Side-chain swaps in a minibinder against a mycobacterial anti-sigma factor antagonist

The target is an anti-sigma factor antagonist from Mycobacterium.

Target sequence: MNADVAQPFTTRLSLSSQLVSELSDAQSRLRAVAQRSDVAVVVHAGGEVDAFNVDIWRRLISEAANAARSPGTFVVDVNSLSFMSCCAFGVLADEARRCDERRIVMRLVSAEPRVKRFVEACGFDGLLPIHLTAGAALAC

Starting binder sequence: MSRREERREVFREFARDHIKQIMRKSDMSDDEIVELMAGNRVFEDFRDDAIEIAREIIEELRS

Modelled complex:
């Protein structure tokens, strides 16, 4: 396999109309692109997630995770987030538990050392392994 | 440094920035802030420490 993740055909994941509307609102401060293949769903998030928009984050993570096939992989790439609150990590941890029950491996992508330290300190790094790049997360 | 002490240090660093943001952007009460910082399942085994730390930060910032 070459250095790129094996690229079976990937397509943009169609999110619900409500979620698309919320992400398009100029007040949301959250951006996201989701992609799907036969083996994985990948979310690339940008902007900020805090207490005031975490419901949009929860909906995004839940919809994307539900699109993943079992067994399979769900990757959340937060390298383009400039701020990520404790509640945003709570959403990821809750989804990681649900994914584990579905035989879906959920992986977090972040190169920020503070993110890695937080996930490890909170004790959910076993359910939510951290990788530096989406390519690394998919190659597992 | 012990595992618990490291966890407390990491959480305090994260929580201070987050609580400052909440206080700037809202009129959320101290109890609501504490519940937000400590009240989800991520902190089940850390909940008492998270509550204590959040209240210390709030007291520091409101003084």
């Amino acid at each position: 396999m070459n250095a790129d993740v094996a690229q079976p055909f990937t397509t943009r994941l169609s999110l619900s109309s409500q979620l698309v509307s919320e992400l398009s609102d100029a007040q949301s401060r959250l951006r996201a692109v989701a992609q799907r293949s036969d083996v994985a769903v990948v979310v690339h998030a940008g902007g900020e997630v805090d207490a005031f928009n975490v419901d949009i984050w929860r909906r995004l993570i839940s919809e994307a995770a539900n699109a993943a096939r079992s067994p399979g992989t769900f990757v959340v790439d937060v390298n383009s987030l400039s701020f990520m609150s404790c509640c945003a990590f709570g959403v990821l941890a809750d989804e990681a538990r649900r994914c584990d029950e579905r035989r879906i491996v959920m992986r977090l992508v972040s190169a920020e050392p503070r993110v890695k330290r937080f996930v490890e300190a909170c004790g959910f790094d076993g359910l939510l392994p951290i990788h530096l790049t989406a390519g690394a997360a998919l190659a597992c | 440094m012990s595992r618990r002490e490291e966890r407390r240090e990491v959480f305090r660093e994260f929580a201070r920035d987050h609580i400052k943001q909440i206080m700037r952007k809202s009129d959320m009460s101290d109890d609501e802030i504490v519940e937000l910082m400590a009240g989800n399942r991520v902190f089940e085994d850390f909940r008492d420490d998270a509550i204590e730390i959040a209240r210390e930060i709030i007291e520091e910032l409101r003084s």

All structures and binding outcomes here are computed predictions, not measurements.

Round 1 makes the swap Asp45→Gln in a binder loop, where the aspartate has no stable contact with the target. This is predicted to strengthen binding, so the variant becomes the template, the best design so far and the basis for further swaps. Gln45 finds no stable partner either, although binder Arg41 now meets target Asp94 and binder Val42 meets target Phe89. The benefit may be indirect, through the way the loop settles.

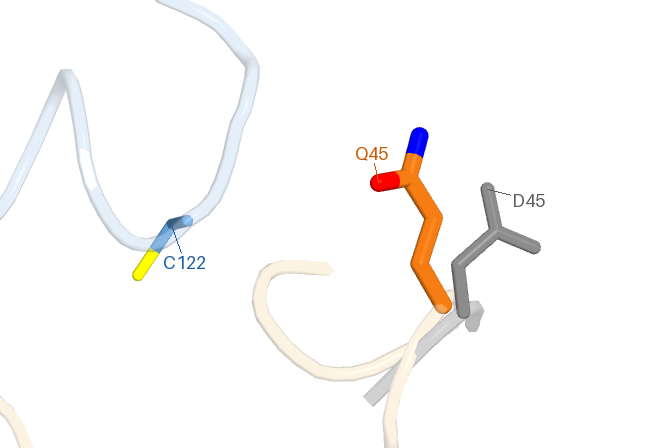
Asp45→Gln near target Cys122, with the old side chain in gray, the new one in orange and the target in blue. These views use one predicted model apiece and draw its polar contacts as dashes; the description keeps to bonds found in a majority of the models.

Round 2 tries Gln21→Tyr in the binder's first helix, where the glutamine hydrogen-bonds to target Asp50 and rests against target Phe83. The variant is predicted to bind much worse and is dropped. Tyrosine keeps the Phe83 contact but bonds to target Glu48 instead, suggesting that its rigid ring cannot fit while also engaging Asp50.

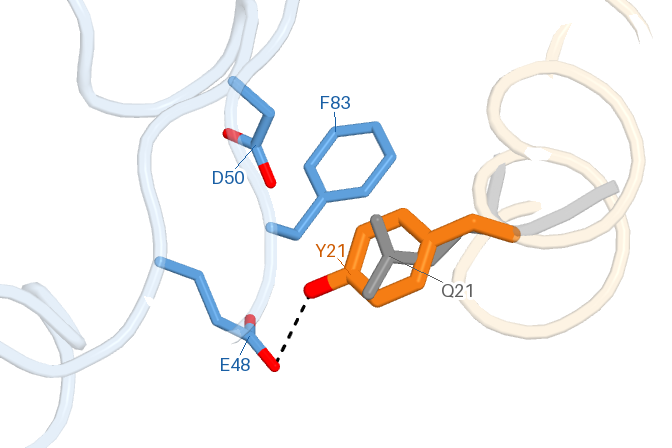
Gln21→Tyr with target Glu48, Asp50 and Phe83, the old binder overlaid on the new pose.

Round 3 combines Phe43→Tyr + Gln45→Asp in the loop. Phe43 lies against target Cys86 and Phe118, while Gln45 has no lasting partner. A large predicted loss follows, and the template stands. Tyr43 keeps both contacts, but its hydroxyl may be awkward in a nonpolar patch. The second swap undoes round 1, so tyrosine cannot take all the blame.

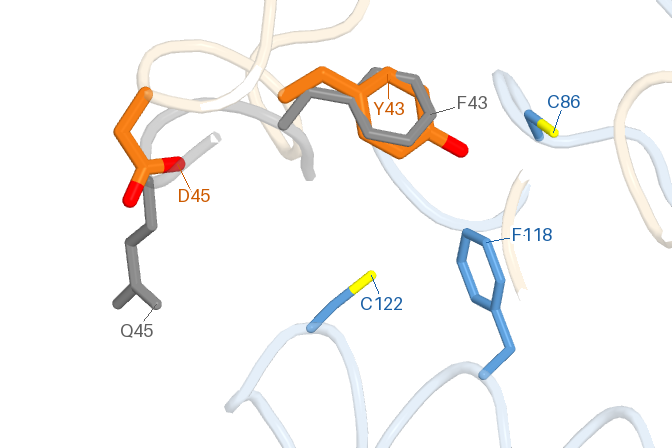
Phe43→Tyr + Gln45→Asp with target Cys86, Phe118 and Cys122.

Round 4 tests Arg7→Phe + Asn40→Ser. Arg7, in the first helix, touches target Ala121, and Asn40, in the loop, hydrogen-bonds to the backbone of target Cys86. The pair is predicted to be neutral and is not kept. Phe7 shifts to target Cys122, Ser40 only grazes target Gly90, and binder Glu9 gains a salt bridge to target Arg117. Gains and losses plausibly cancel.

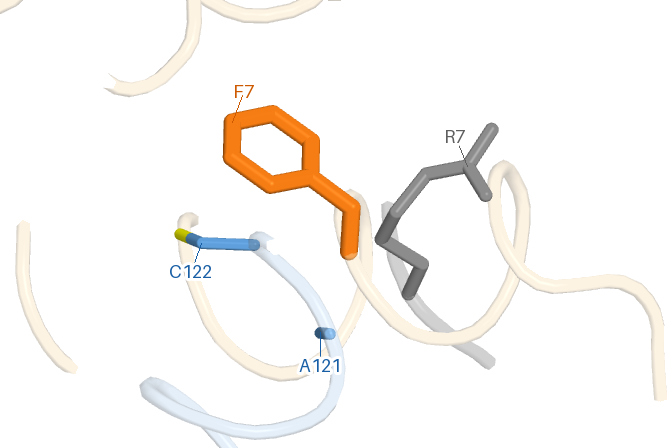
Arg7→Phe with target Ala121 and Cys122.

Round 5 makes Asp17→Asn + Leu36→Arg. From the first helix, Asp17 forms a salt bridge with target Arg114 and touches target Phe83. From the second, Leu36 brushes target Ala51. The result is expected to be a weaker binder and is set aside. Both new residues keep the packing of the old, but neutral asparagine cannot form the salt bridge. That is the likelier cause, though the swaps are not separated.

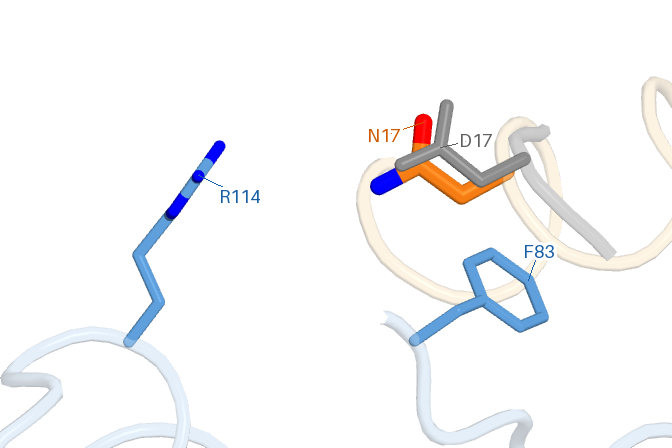
Asp17→Asn with target Phe83 and Arg114.

Round 6 changes the same partner of target Arg114 and Phe83 on its own, with Asp17→Gly. This is predicted to be strongly deleterious and is discarded. The binder can no longer be placed reliably on the target. Glycine removes the charge and tends to destabilize helices, and either effect could contribute.

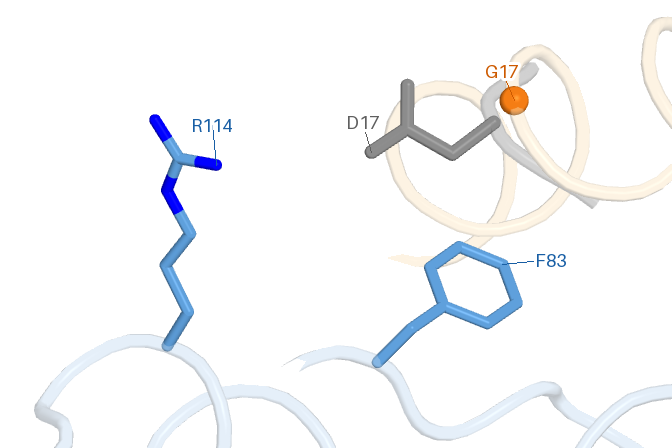
Asp17→Gly with target Phe83 and Arg114.

Round 7 tries Gln21→Arg + Gln45→Met. Gln21 contacts target Asp50 and Phe83, whereas Gln45 has no regular contact. The outcome is a predicted gain, and both swaps enter the template. Arg21 keeps the packing and forms salt bridges with target Glu48 and Asp50, while Met45 reaches target Phe124. A flexible, positive side chain seems to suit the two acids, despite the like charge of target Arg29 nearby.

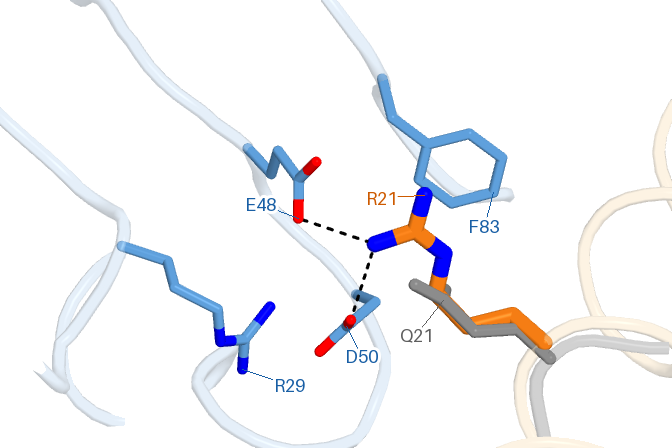
Gln21→Arg with target Arg29, Glu48, Asp50 and Phe83.

Round 8 makes Val10→Trp + Arg21→Asp in the first helix. Val10 nestles against target Arg117, Phe118 and Ala121, and Arg21 bridges target Glu48 and Asp50. The pair is predicted to weaken binding sharply, leaving the template unchanged. Trp10 loses the Phe118 contact, and Asp21 puts a negative charge beside both acids. Poor fit and repulsion may each play a part.

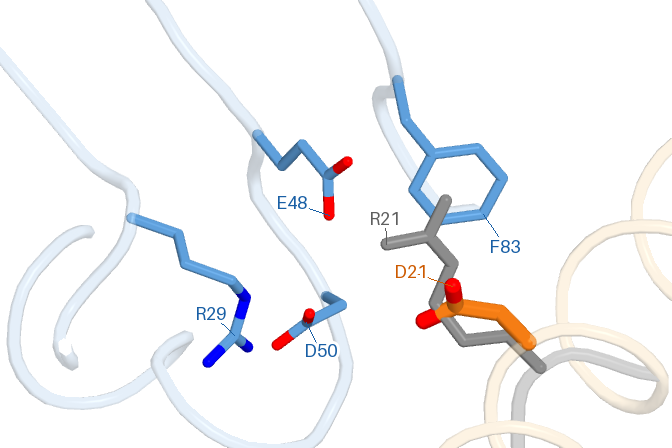
Arg21→Asp with target Arg29, Glu48, Asp50 and Phe83.

Round 9 tests Met45→Asp, replacing the loop residue that leans on target Phe124. Predicted binding stays about the same, and the template keeps methionine. Asp45 makes no lasting contact, so the methionine's packing appears dispensable. This points to Arg21 as the main source of the gain in round 7, and suggests that any cost of Asp45 depends on its context.

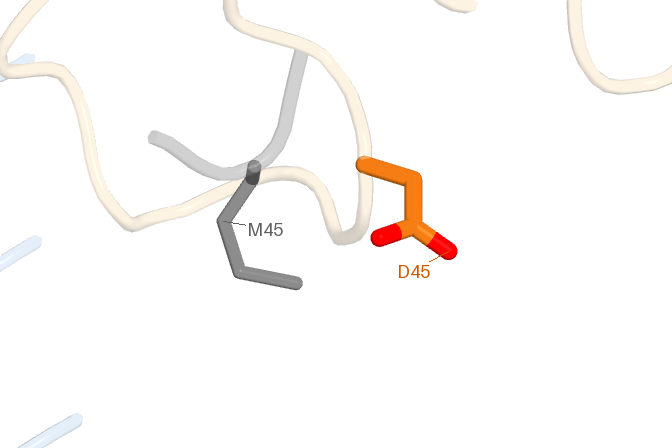
Met45→Asp with the old binder overlaid on the new pose and no target residue near enough to draw.

Round 10 pairs His18→Phe + Val42→Glu. His18, in the first helix, touches target Ala51, Ser85 and Cys87. Val42, in the loop, sits among target Cys86, Phe89, Phe118, Cys122 and Phe124. The variant is expected to be a far weaker binder and is dropped. No dependable arrangement of the complex emerges. Burying a carboxylate among nonpolar residues is a plausible cause, but the larger ring at position 18 could also interfere.

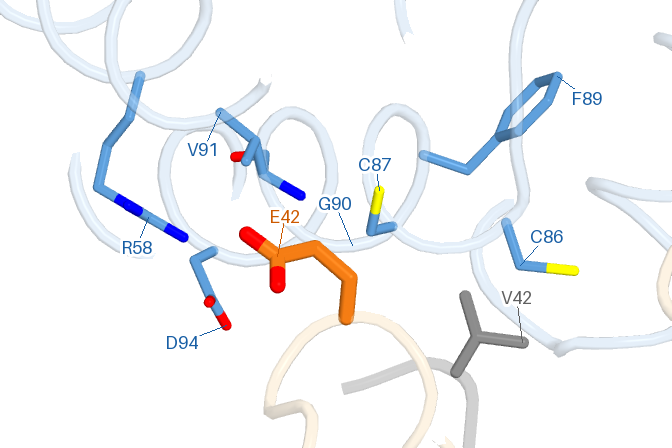
Val42→Glu overlaid on the earlier design's pose, with target residues including Cys86, Phe89, Gly90 and Asp94.

Round 11 makes Arg21→Tyr + Lys25→Phe in the first helix. Both old residues form salt bridges with target Asp50, while Arg21 also pairs with target Glu48 and Lys25 touches target Phe52. The predicted loss is large, and neither swap is kept. The binder's position becomes too uncertain to assign contacts. Aromatic rings cannot replace the salt bridges, and round 2 suggests that Tyr21 is a liability by itself.

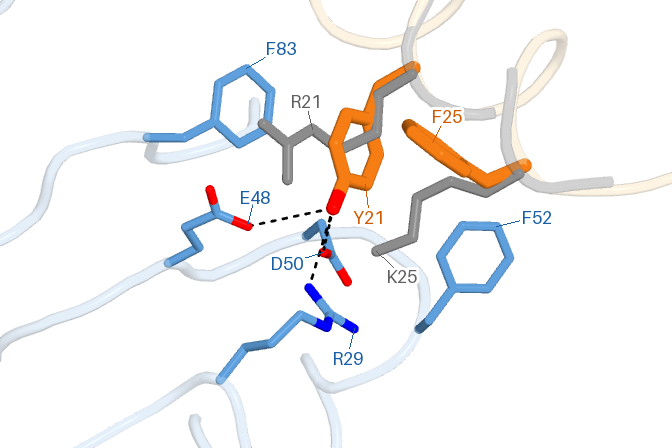
Arg21→Tyr + Lys25→Phe with target Arg29, Glu48, Asp50, Phe52 and Phe83.

Round 12 tries His18→Gln + Ala50→Leu. His18 rests on target Ala51, Ser85 and Cys87, while Ala50, in the binder's third helix, has no stable target contact. This design is predicted to bind better and becomes the template. Gln18 stays against Ser85 and hydrogen-bonds to the backbone of target Cys86, and binder Phe11 now reaches target Phe118 and Cys122. The new bond may help seat the helix. Leu50 does not engage the target but could support the binder's fold, so the credit cannot be divided.

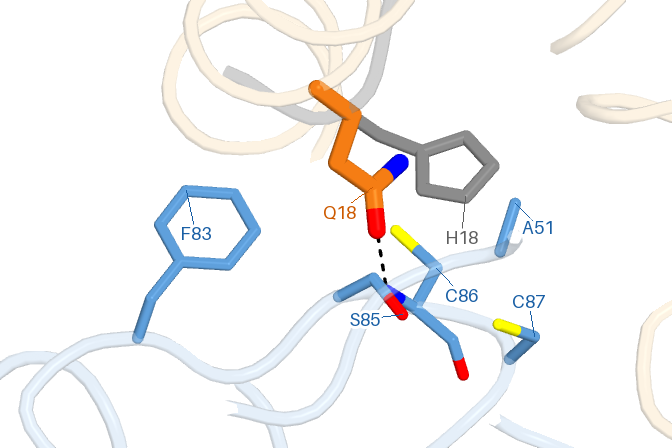
His18→Gln with target Ala51, Phe83, Ser85, Cys86 and Cys87.

Round 13 tests Arg7→Gly early in the first helix, where arginine lies against target Ala121. The swap is predicted to weaken binding greatly and is not adopted. Gly7 hardly reaches Ala121, and binder Phe11 loses target Cys122. Since phenylalanine is tolerated here in round 4, the position probably needs bulk or helix stability more than charge.

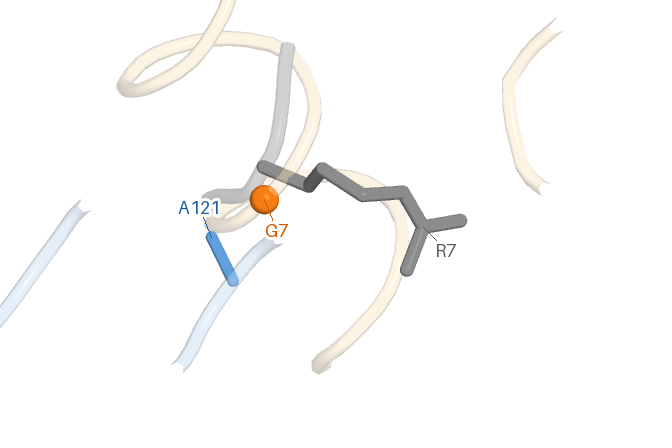
Arg7→Gly with target Ala121.

Round 14 makes Val10→Glu one turn along the helix, where valine contacts target Arg117, Phe118 and Ala121. A large predicted loss keeps valine in the template. Glutamate touches the same residues and even adds a salt bridge to Arg117, so the contacts alone do not explain the result. Stripping water from a charge beside Phe118 may cost more than the bridge repays.

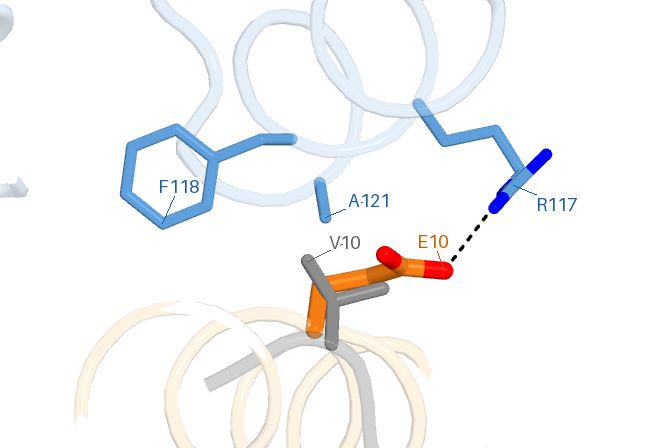
Val10→Glu with target Arg117, Phe118 and Ala121.

Round 15 combines Phe11→Val + Phe14→Tyr in the first helix. Phe11 touches target Phe118 and Cys122, and Phe14 fits against target Phe89, Arg114 and Phe118. The variant is predicted to bind worse and is set aside. Val11 only skims its partners, while Tyr14 keeps its packing and adds a hydrogen bond to the backbone of target Val115. Lost bulk at position 11 may be responsible, although burying the new hydroxyl could also carry a cost.

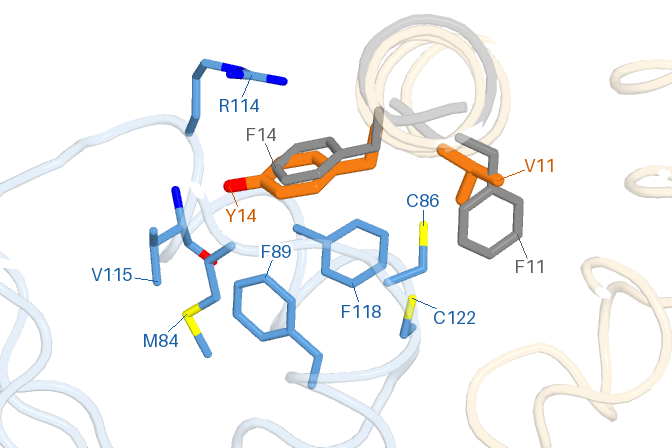
Phe11→Val + Phe14→Tyr with target residues including Phe89, Arg114, Val115, Phe118 and Cys122.

Round 16 tries Lys25→Leu + Phe43→Ile. On the helix, Lys25 pairs with target Asp50 and touches target Phe52. In the loop, Phe43 by now spans target Cys86, Gly90, Phe118, Cys122 and Phe124. Together the swaps are predicted to be highly deleterious, and the template holds. Leu25 retains only Phe52, and Ile43 only Cys122. The missing salt bridge and the reduced nonpolar coverage are both likely contributors.

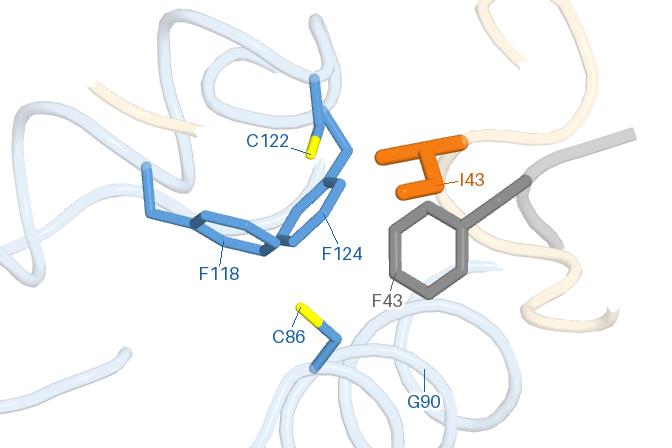
Phe43→Ile with target Cys86, Gly90, Phe118, Cys122 and Phe124.

Round 17 makes Arg21→Thr + Val42→Asn. Arg21 bridges target Glu48 and Asp50, and in this template Val42 touches target Gly90 and Phe124. Little change in binding is predicted, so the pair is not carried forward. Thr21 touches Asp50 without a salt bridge, while Asn42 hydrogen-bonds to target Asp94, Arg97 and the Gly90 backbone. These bonds may offset the loss of arginine.

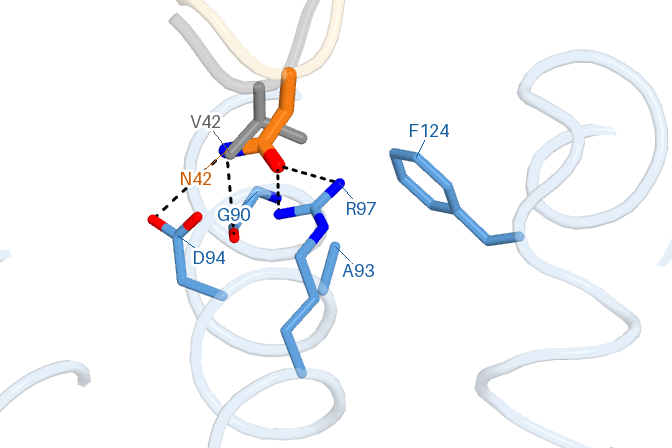
Val42→Asn with target Gly90, Ala93, Asp94, Arg97 and Phe124.

Round 18 tests Phe11→Arg + Phe43→Ala. Both rings, one from the helix and one from the loop, contact target Phe118 and Cys122, and Phe43 also covers target Cys86, Gly90 and Phe124. The result is expected to be a much weaker binder and is dropped. Arg11 keeps Cys122 and bonds to the backbone of target Ala121, but Ala43 has no stable contact. A new hydrogen bond probably cannot make up for so much lost packing.

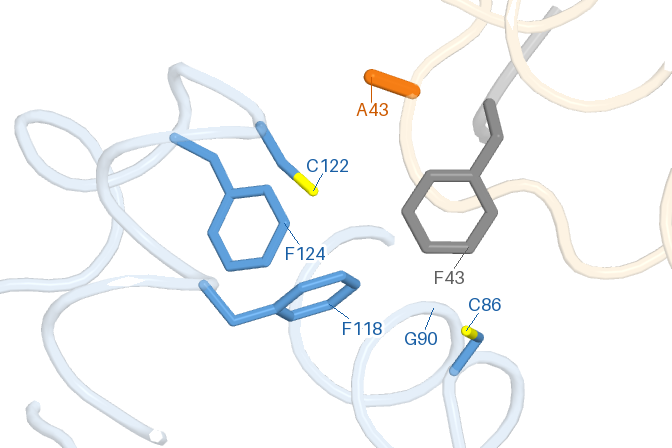
Phe43→Ala with target Cys86, Gly90, Phe118, Cys122 and Phe124.

The best design overall is the template from round 12, which carries His18→Gln + Gln21→Arg + Asp45→Met + Ala50→Leu. It is predicted to bind far better than the starting binder, and its interface is modelled with confidence.

Final binder sequence: MSRREERREVFREFARDQIKRIMRKSDMSDDEIVELMAGNRVFEMFRDDLIEIAREIIEELRS

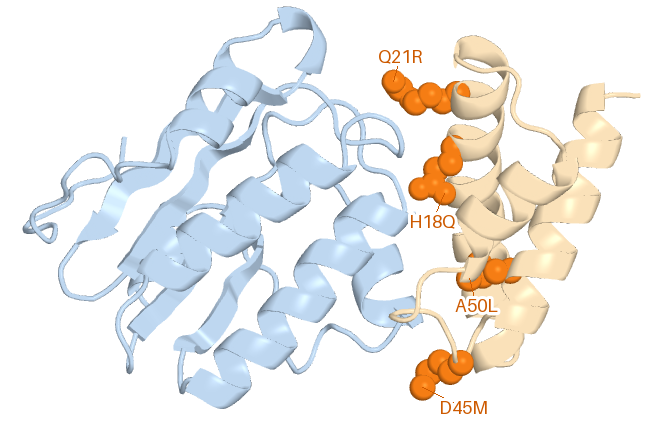
The whole final complex, with the target in pale blue, the binder in pale orange and side chains that differ from the start as orange spheres.

The predictions favor a binder that covers the target's nonpolar patch around Phe89, Phe118, Cys122 and Phe124. Here that means a compact hydrophobic residue at binder position 10 and phenylalanines at 11, 14 and 43, although the evidence for the rings comes from paired swaps. Around this patch, they favor an acid at binder position 17 facing target Arg114, glutamine at 18 reaching the backbone of target Cys86, and flexible positive residues at 21 and 25 near target Glu48 and Asp50.

Binder position 7 appears to need a substantial side chain, position 45 is fairly forgiving, and threonine at 21 is tolerated alongside asparagine at 42. The predictions argue against glycine at 7 or 17, glutamate at 10 and tyrosine at 21. With less certainty, they also disfavor an acid at 21 or 42 and smaller or more polar replacements for binder Phe11 and Phe43.